# Design review: a minibinder for ribulose-phosphate 3-epimerase

The target is ribulose-phosphate 3-epimerase from the Terrabacteria group.

Target sequence: MLLCPSMMCADYGNLRSEVQALDAAGADVFHCDVMDGSFVPNIAMGLMDIKAVRSATNKPVDCHLMIEEPSRSVNLFLDAGVDLIYIHPESERYCVKTLAAIRDGGAKAGIAINPDTSIASVEELLNEVDYVMVMTVNPGFAGQAFIEF

Starting binder sequence: MTDQEKVLEILKDVIKDDPDSDVSEKGNTIDAIMSRDHVSKFLAELKKRFDTMFMMRMQPKGPDGYYAIEIKFNQ

Predicted structure:
């Protein structure tokens, strides 16, 4: 069984302990949702949060970048030691270069799409990625579903 | 029914009339080979049935418009 906890739902007062407990409980991948408040109407998980997760586990860490113009910052996430980075193809004009930079930096690359996305419209991107994230919820809302009062 | 069992049923139904398509299951993983049009139908069915996200490998399989798809499930 594959366990992929969402770090947006972690106890941010005890993030290291949360990651260590999830690792010991058999988590397989630590999933980080990054939101810039522009691409989606929420702001969540910055680079320092991801570095804290990275430092607390040897397990794979992936990042879903819900940010405008990810090419401007993707190297920061690579330097943090993430293993897989997803970007939205609509978030910048030439995302092929960004996807290539992810893979050249030693991480797996992915795109996040919704089910309405035409496969023809992303077909050439499929040669540049390792994974596709299909979201049946709007970007940013999946994290909100895990964050209750 | 588990999400994995539901997805497998959807895939079998989507590809049922295409002898060049295939779907198989091993452990927590489903593997499929299907046309571009069937991928689109499959994604539309996921939207109808689920309120979550799916992580897939999706790679072109030769020059004939088919794709190899791998889906891993959390329980």
């Amino acid at each position: 069984m594959l366990l992929c906890p969402s770090m947006m739902c972690a106890d941010y007062g005890n993030l290291r302990s949360e990651v260590q407990a999830l690792d010991a409980a058999g988590a397989d991948v630590f999933h980080c949702d990054v939101m810039d408040g522009s691409f989606v109407p929420n702001i969540a998980m910055g680079l320092m949060d991801i570095k804290a997760v990275r430092s607390a586990t040897n397990k794979p860490v992936d990042c879903h970048l819900m940010i405008e113009e990810p090419s401007r910052s993707v190297n920061l996430f690579l330097d943090a030691g993430v293993d897989l980075i997803y970007i939205h193809p609509e978030s910048e004009r030439y995302c092929v270069k960004t996807l290539a930079a992810i893979r050249d930096g030693g991480a797996k690359a992915g795109i996040a799409i919704n089910p309405d996305t035409s496969i023809a419209s992303v077909e050439e991107l499929l040669n540049e990625v390792d994974y596709v994230m299909v979201m049946t919820v709007n970007p940013g809302f999946a994290g909100q579903a895990f964050i209750e009062f | 029914m588990t999400d994995q069992e539901k997805v497998l049923e959807i895939l079998k139904d989507v590809i049922k009339d295409d002898p060049d398509s295939d779907v198989s299951e091993k452990g927590n993983t489903i593997d499929a080979i299907m046309s571009r049009d069937h991928v689109s139908k499959f994604l539309a069915e996921l939207k109808k049935r689920f309120d979550t996200m799916f992580m897939m490998r999706m790679q072109p399989k030769g020059p004939d418009g088919y794709y190899a798809i791998e889906i891993k499930f959390n329980q």

Every structure here, and every gain, loss or tie in binding, is a computed estimate rather than a measurement.

## 1. Positions 36, 46 and 73

The binder receives asparagine in place of Arg36, alanine in place of Leu46 and aspartate in place of Phe73. Arg36, in helix 2, packs against target Ile119 and forms a salt bridge with Glu123, while Leu46 and Phe73 only graze target Thr136 and Leu2, respectively.

Introduced into the starting design, these edits produce a predicted loss in binding and are dropped. The variant has no reliable placement on the target. Removing two hydrophobic side chains may unsettle the binder's fold, but no single edit can be blamed.

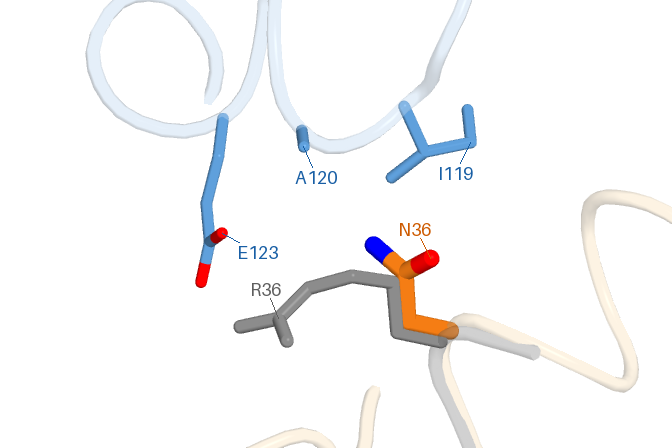
Asparagine in place of Arg36, overlaid on the earlier pose near target Ile119, Ala120 and Glu123, with the old side chain gray, the new one orange and target residues blue. Throughout, dashed lines are the polar contacts of just the one model drawn; the discussion ignores those that don't recur across predictions.

## 2. Positions 51, 52 and 58

This trial puts alanine in place of Asp51 and valine in place of both Thr52 and Met58. Loop residues Asp51 and Thr52 touch target Val137 and hydrogen-bond to Thr136, respectively. Met58, in strand 3, lies against target Leu126 and Val132.

Carrying these edits, the binder is predicted to attach more firmly, and it becomes the parent sequence. The pose shifts, Val52 meets target Ile147, and Val58 pairs its backbone with target Asp130. Longer strand pairing may help, though the credit cannot be divided.

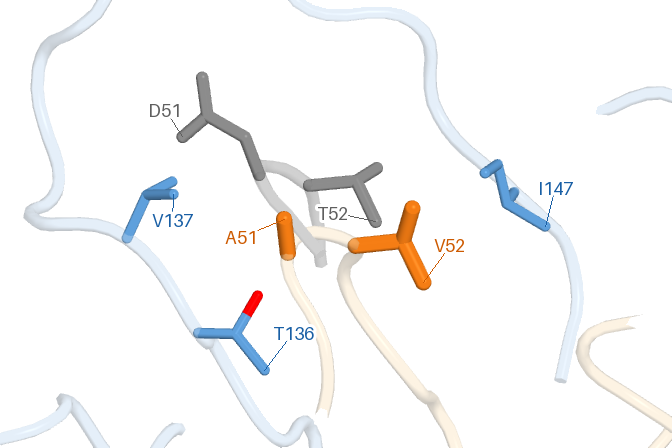
Valine in place of Thr52 and alanine in place of Asp51, beside target Thr136, Val137 and Ile147.

## 3. Position 36

The edit is aspartate in place of Arg36, which now rests on target Glu123 and hydrogen-bonds to its backbone.

The computed consequence for complex formation is no real difference, so arginine stays. In a shifted pose, Asp36 hydrogen-bonds to target Ser118 and the backbone of Ile119 and Ala120, apparently trading one polar anchor for another.

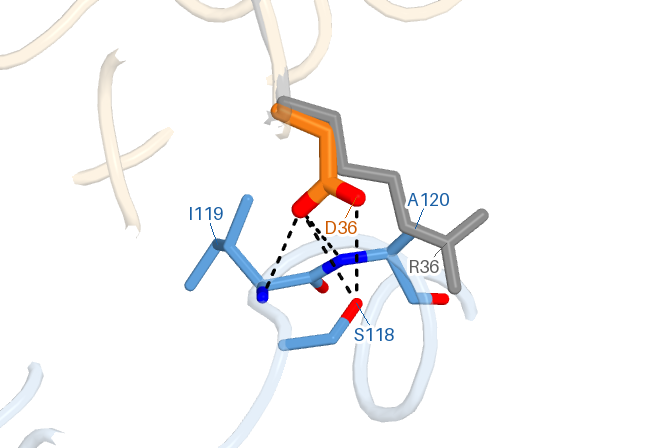
Aspartate in place of Arg36 near target Ser118, Ile119 and Ala120, with the old binder overlaid on the new pose.

## 4. Positions 54 and 67

The binder takes leucine in place of Phe54 and lysine in place of Tyr67. Phe54, in strand 3, pairs its backbone with target Val134. Tyr67, in strand 4, covers target Leu126 and Asn127 and hydrogen-bonds to the latter.

This binder should bind less avidly than the parent sequence, according to the prediction, and is set aside. Both positions keep their hydrogen bonds, but Lys67 no longer packs against Asn127. The loss of either ring could be responsible.

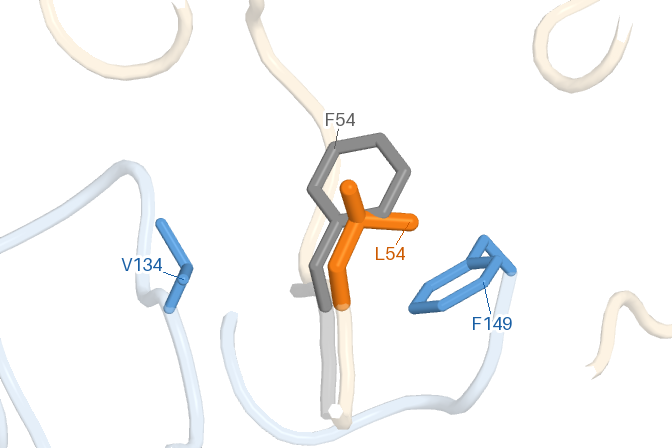
Leucine in place of Phe54, with target Val134 and Phe149.

## 5. Position 43

The edit is phenylalanine in place of Leu43, a helix 2 residue touching target Val122.

Put simply, the binder is expected to stick about as tightly as before, and leucine stays. The pose shifts and the ring meets target Pro115 and Val134, so the extra bulk seems to relocate packing without improving it.

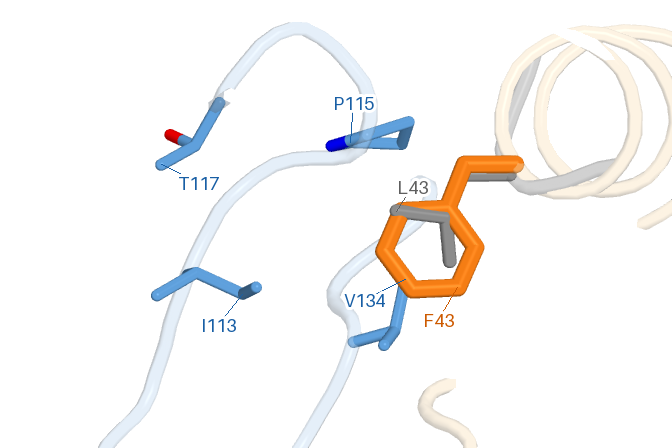
Phenylalanine in place of Leu43 among target Ile113, Pro115, Thr117 and Val134, with the old binder overlaid on the new pose.

## 6. Position 53

This trial puts leucine in place of Met53, a loop residue lying against target Met133 and Phe146.

Against the parent sequence, the edit likely ties on predicted binding and is not kept. Leu53 touches target Met135 instead, plausibly an even exchange of hydrophobic contact.

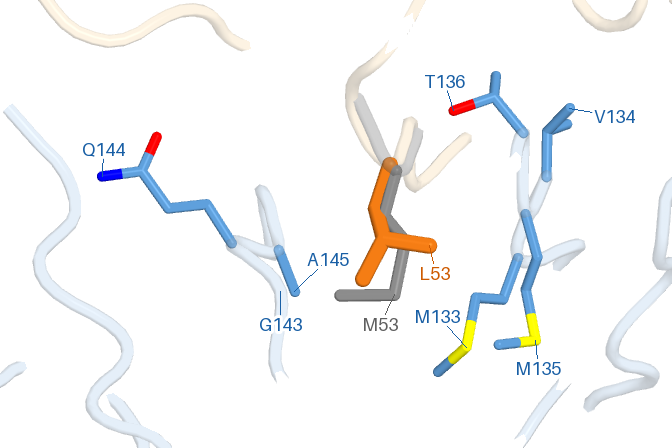
Leucine in place of Met53, near target Met133, Met135 and Ala145.

## 7. Position 56

The edit is leucine in place of Met56, which packs against target Val132 and pairs with its backbone from strand 3.

Introduced into the parent sequence, it produces a predicted gain in binding and is carried forward. The backbone bond persists and no new contact explains the gain. A less flexible side chain may steady the strand.

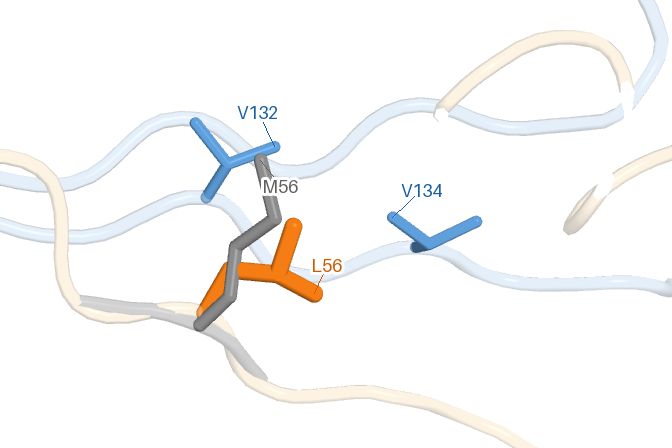
Leucine in place of Met56, beside target Val132 and Val134.

## 8. Position 54

The binder receives tyrosine in place of Phe54, which both packs against and pairs with target Val134.

Carrying tyrosine, it is predicted to attach far less firmly, so phenylalanine stays. The backbone bond survives, but the packing on Val134 goes. The added hydroxyl may not fit a snug, nonpolar space.

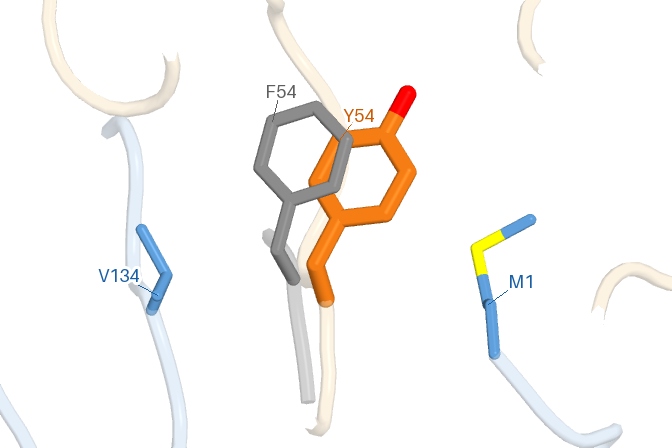
Tyrosine in place of Phe54, with target Met1 and Val134.

## 9. Position 51

The edit is serine in place of Ala51, whose backbone hydrogen-bonds to target Thr136.

The modelled effect on complex formation is negligible, and alanine stays. Serine makes the same bond, which presumably needs nothing from the side chain.

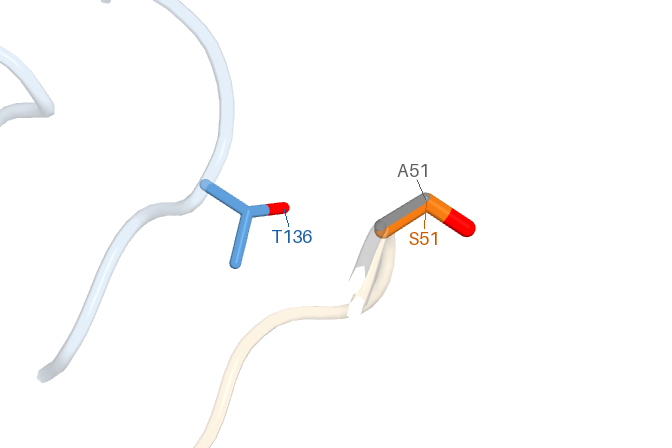
Serine in place of Ala51, beside target Thr136.

## 10. Position 67

This trial puts phenylalanine in place of Tyr67, which still covers target Leu126 and hydrogen-bonds to Asn127.

The binder with this edit is expected to bind more avidly, and it becomes the parent sequence. The ring packs against both residues, while binder Arg36 takes over hydrogen bonding to Asn127. The ring, rather than the hydroxyl, appears to be what matters.

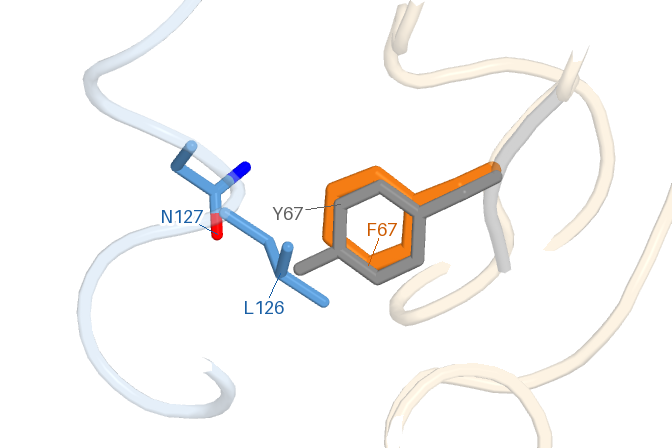
Phenylalanine in place of Tyr67, against target Leu126 and Asn127.

## 11. Position 67

The edit is arginine in place of Phe67, the ring lying over target Leu126 and Asn127.

Put simply, it makes the binder stick far less tightly in the prediction, and it is discarded. No dependable pose emerges. A flexible, charged side chain is probably poor cover for the target's leucine.

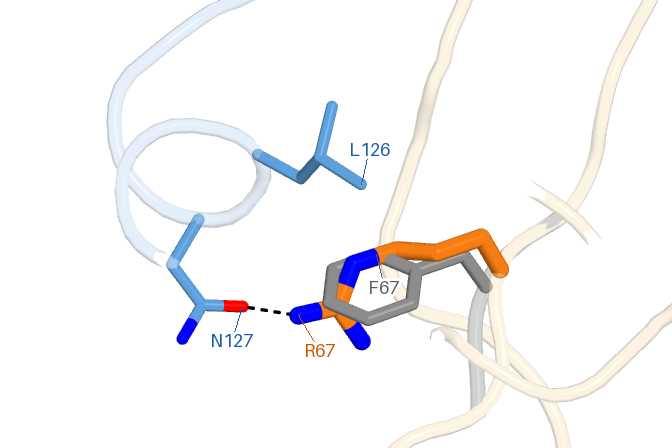
Arginine in place of Phe67, with target Leu126 and Asn127.

## 12. Position 53

The binder takes isoleucine in place of Met53, which touches target Met133.

Against the parent sequence, this likely loses on predicted binding, so methionine stays. Ile53 still touches Met133, but binder Leu46 and Phe54 come off target Val134. The cost may lie in this disturbed packing nearby.

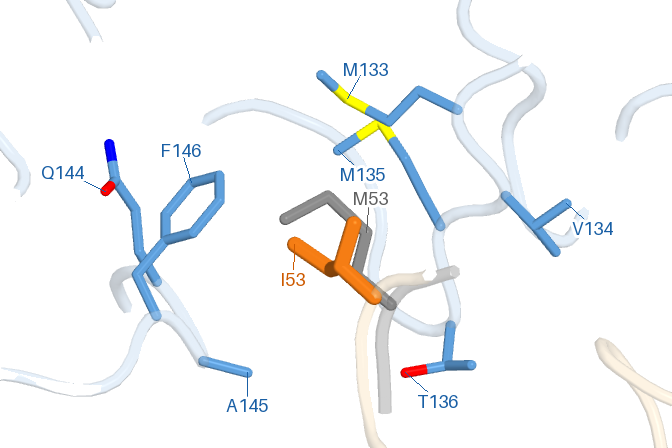
Isoleucine in place of Met53, near target Met133, Met135 and Phe146.

## 13. Position 55

The edit is isoleucine in place of Met55, a strand 3 residue that only brushes target His31, Asp62, Tyr86, Val132 and Met133.

Introduced into the parent sequence, it produces a computed gain in binding and is kept. Ile55 settles against target Tyr131 and Met133. Its β-branched shape favors strands and probably turns glancing contact into firm packing.

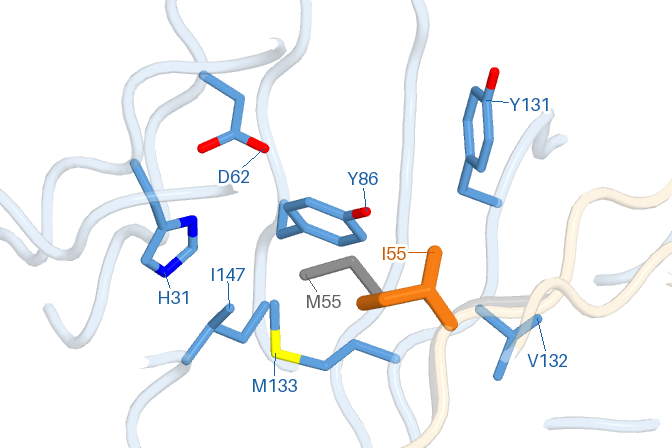
Isoleucine in place of Met55, with target residues including Tyr86, Tyr131 and Met133.

## 14. Positions 36, 53 and 57

This trial puts lysine in place of Arg36, arginine in place of Met53 and tyrosine in place of Arg57. Arg36 hydrogen-bonds to target Asn127 and the Glu123 backbone, Met53 touches target Met133, and Arg57 lies against target Tyr131.

Carrying these edits, the binder is predicted to attach less firmly, and none is kept. Arg53 and Tyr57 add contact with target Phe146 and Asp130, respectively, but Lys36 lacks arginine's hydrogen bonds. That loss, or a charge among hydrophobic residues at 53, could be the cause.

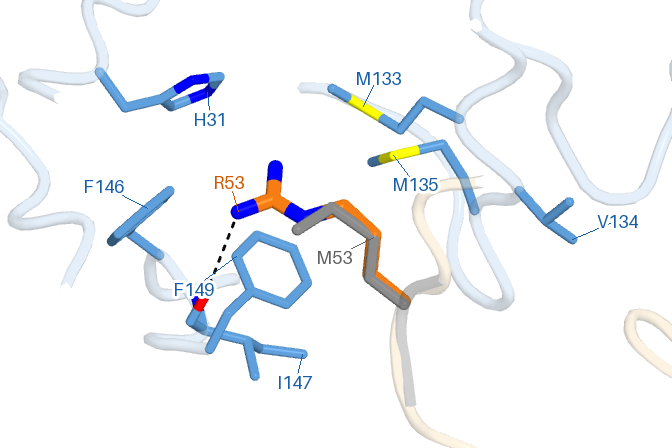
Arginine in place of Met53, near target His31, Met133 and Phe146.

## 15. Position 54

The edit is valine in place of Phe54, whose backbone pairs with target Val134.

The predicted consequence for complex formation is a large loss, and phenylalanine stays. The pairing holds, though binder Val52 loses its bond to target Thr136. Together with the leucine and tyrosine variants, this suggests that the position needs a full, nonpolar ring, perhaps partly to support the binder's own core.

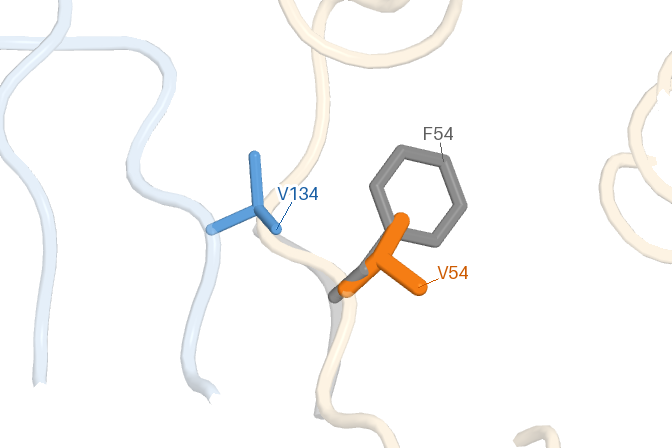
Valine in place of Phe54, beside target Val134.

## 16. Position 56

The binder receives isoleucine in place of Leu56, which pairs with the backbone of target Val132.

It is expected to bind about as avidly as the parent sequence, which keeps leucine. The pairing is unchanged, and either branched hydrophobic residue seems to serve.

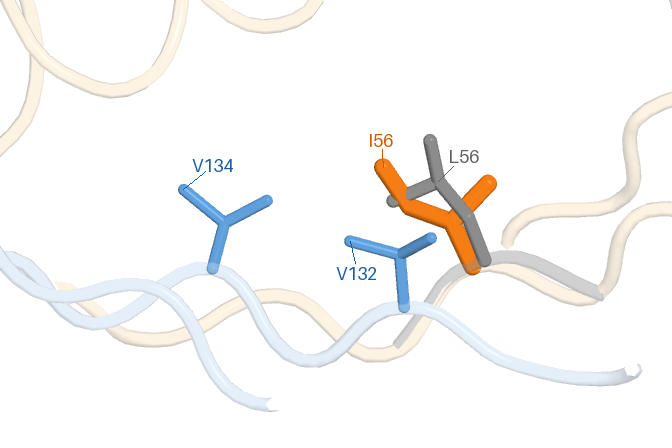
Isoleucine in place of Leu56, beside target Val132 and Val134.

## 17. Position 44

The edit is methionine in place of Ala44, a helix 2 residue scarcely reaching target Ile119.

Put simply, the binder is predicted to stick much as before, and alanine stays. Met44 does pack against Ile119, but the contact may only offset the cost of ordering a flexible side chain.

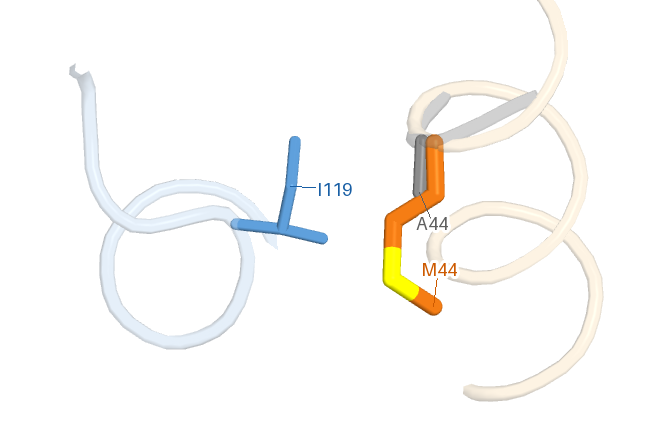
Methionine in place of Ala44, beside target Ile119.

## 18. Position 67

This trial puts glutamine in place of Phe67, which covers target Leu126 and Asn127.

Against the parent sequence, the edit likely loses on modelled binding and is dropped. Gln67 touches Leu126 and hydrogen-bonds to its backbone, but both it and binder Arg36 lose hold of Asn127. A polar bond apparently cannot replace the ring's broad surface.

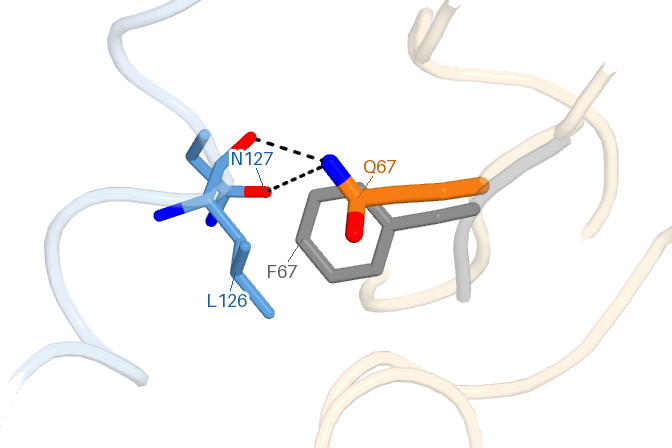
Glutamine in place of Phe67, with target Leu126 and Asn127.

## 19. Positions 47 and 53

The binder takes phenylalanine in place of Lys47 and threonine in place of Met53. Lys47, in helix 2, hydrogen-bonds to the backbone of target Asn114, Pro115 and Thr117 and packs against Pro115 and Ile119. Met53 touches target Met133.

Introduced into the parent sequence, the pair produces a predicted gain in binding and is kept. Phe47 nestles among target Ile113, Asn114, Pro115, Ile119, Val134 and Thr136, while Thr53 touches target Met133 and Ala145. Filling that largely hydrophobic pocket is a plausible reason, although neither edit is tested alone.

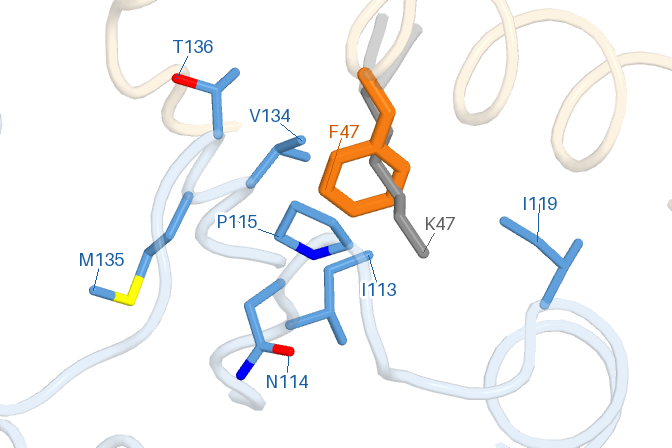
Phenylalanine in place of Lys47, among target residues including Ile113, Pro115, Ile119 and Val134.

## The resulting design

The best design overall comes from trial 19 and carries Phe47, Ala51, Val52, Thr53, Ile55, Leu56, Val58 and Phe67. It is predicted to bind far better than the starting design, with a confidently modelled interface.

Final binder sequence: MTDQEKVLEILKDVIKDDPDSDVSEKGNTIDAIMSRDHVSKFLAELFKRFAVTFILRVQPKGPDGYFAIEIKFNQ

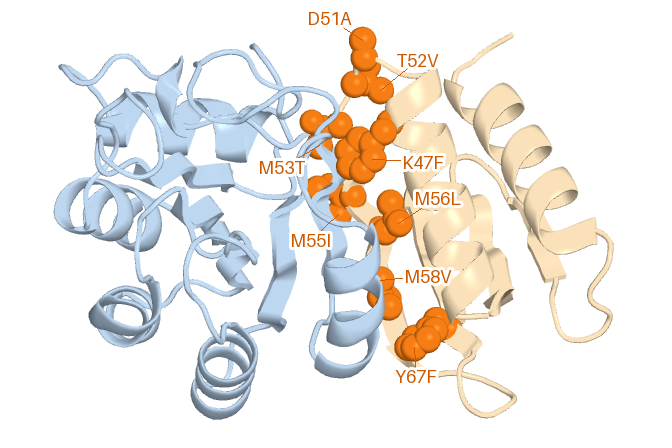
The final complex, with the target pale blue, the binder pale orange and side chains that differ from the start shown as orange spheres.

## What this target wants from a binder

The predictions favor a binder strand whose backbone, at positions 54, 56 and 58, pairs with target Val134, Val132 and Asp130. Along it they favor phenylalanine at 54, isoleucine at 55 against target Tyr131 and Met133, and leucine or isoleucine at 56.

They also favor hydrophobic cover beside that strand. Phe67 lies over target Leu126, and helix 2 sets Leu43 and Phe47 against target Ile113 and Ile119, though the evidence for Phe47 is shared with Thr53. Arg36 supplies hydrogen bonds to target Glu123 and Asn127, but an earlier parent sequence tolerates aspartate there.

The predictions weigh against tyrosine or smaller aliphatic residues at 54, charged or polar side chains at 67, and isoleucine at 53. Extra bulk at 43 or 44 and a hydroxyl at 51 bring no predicted benefit.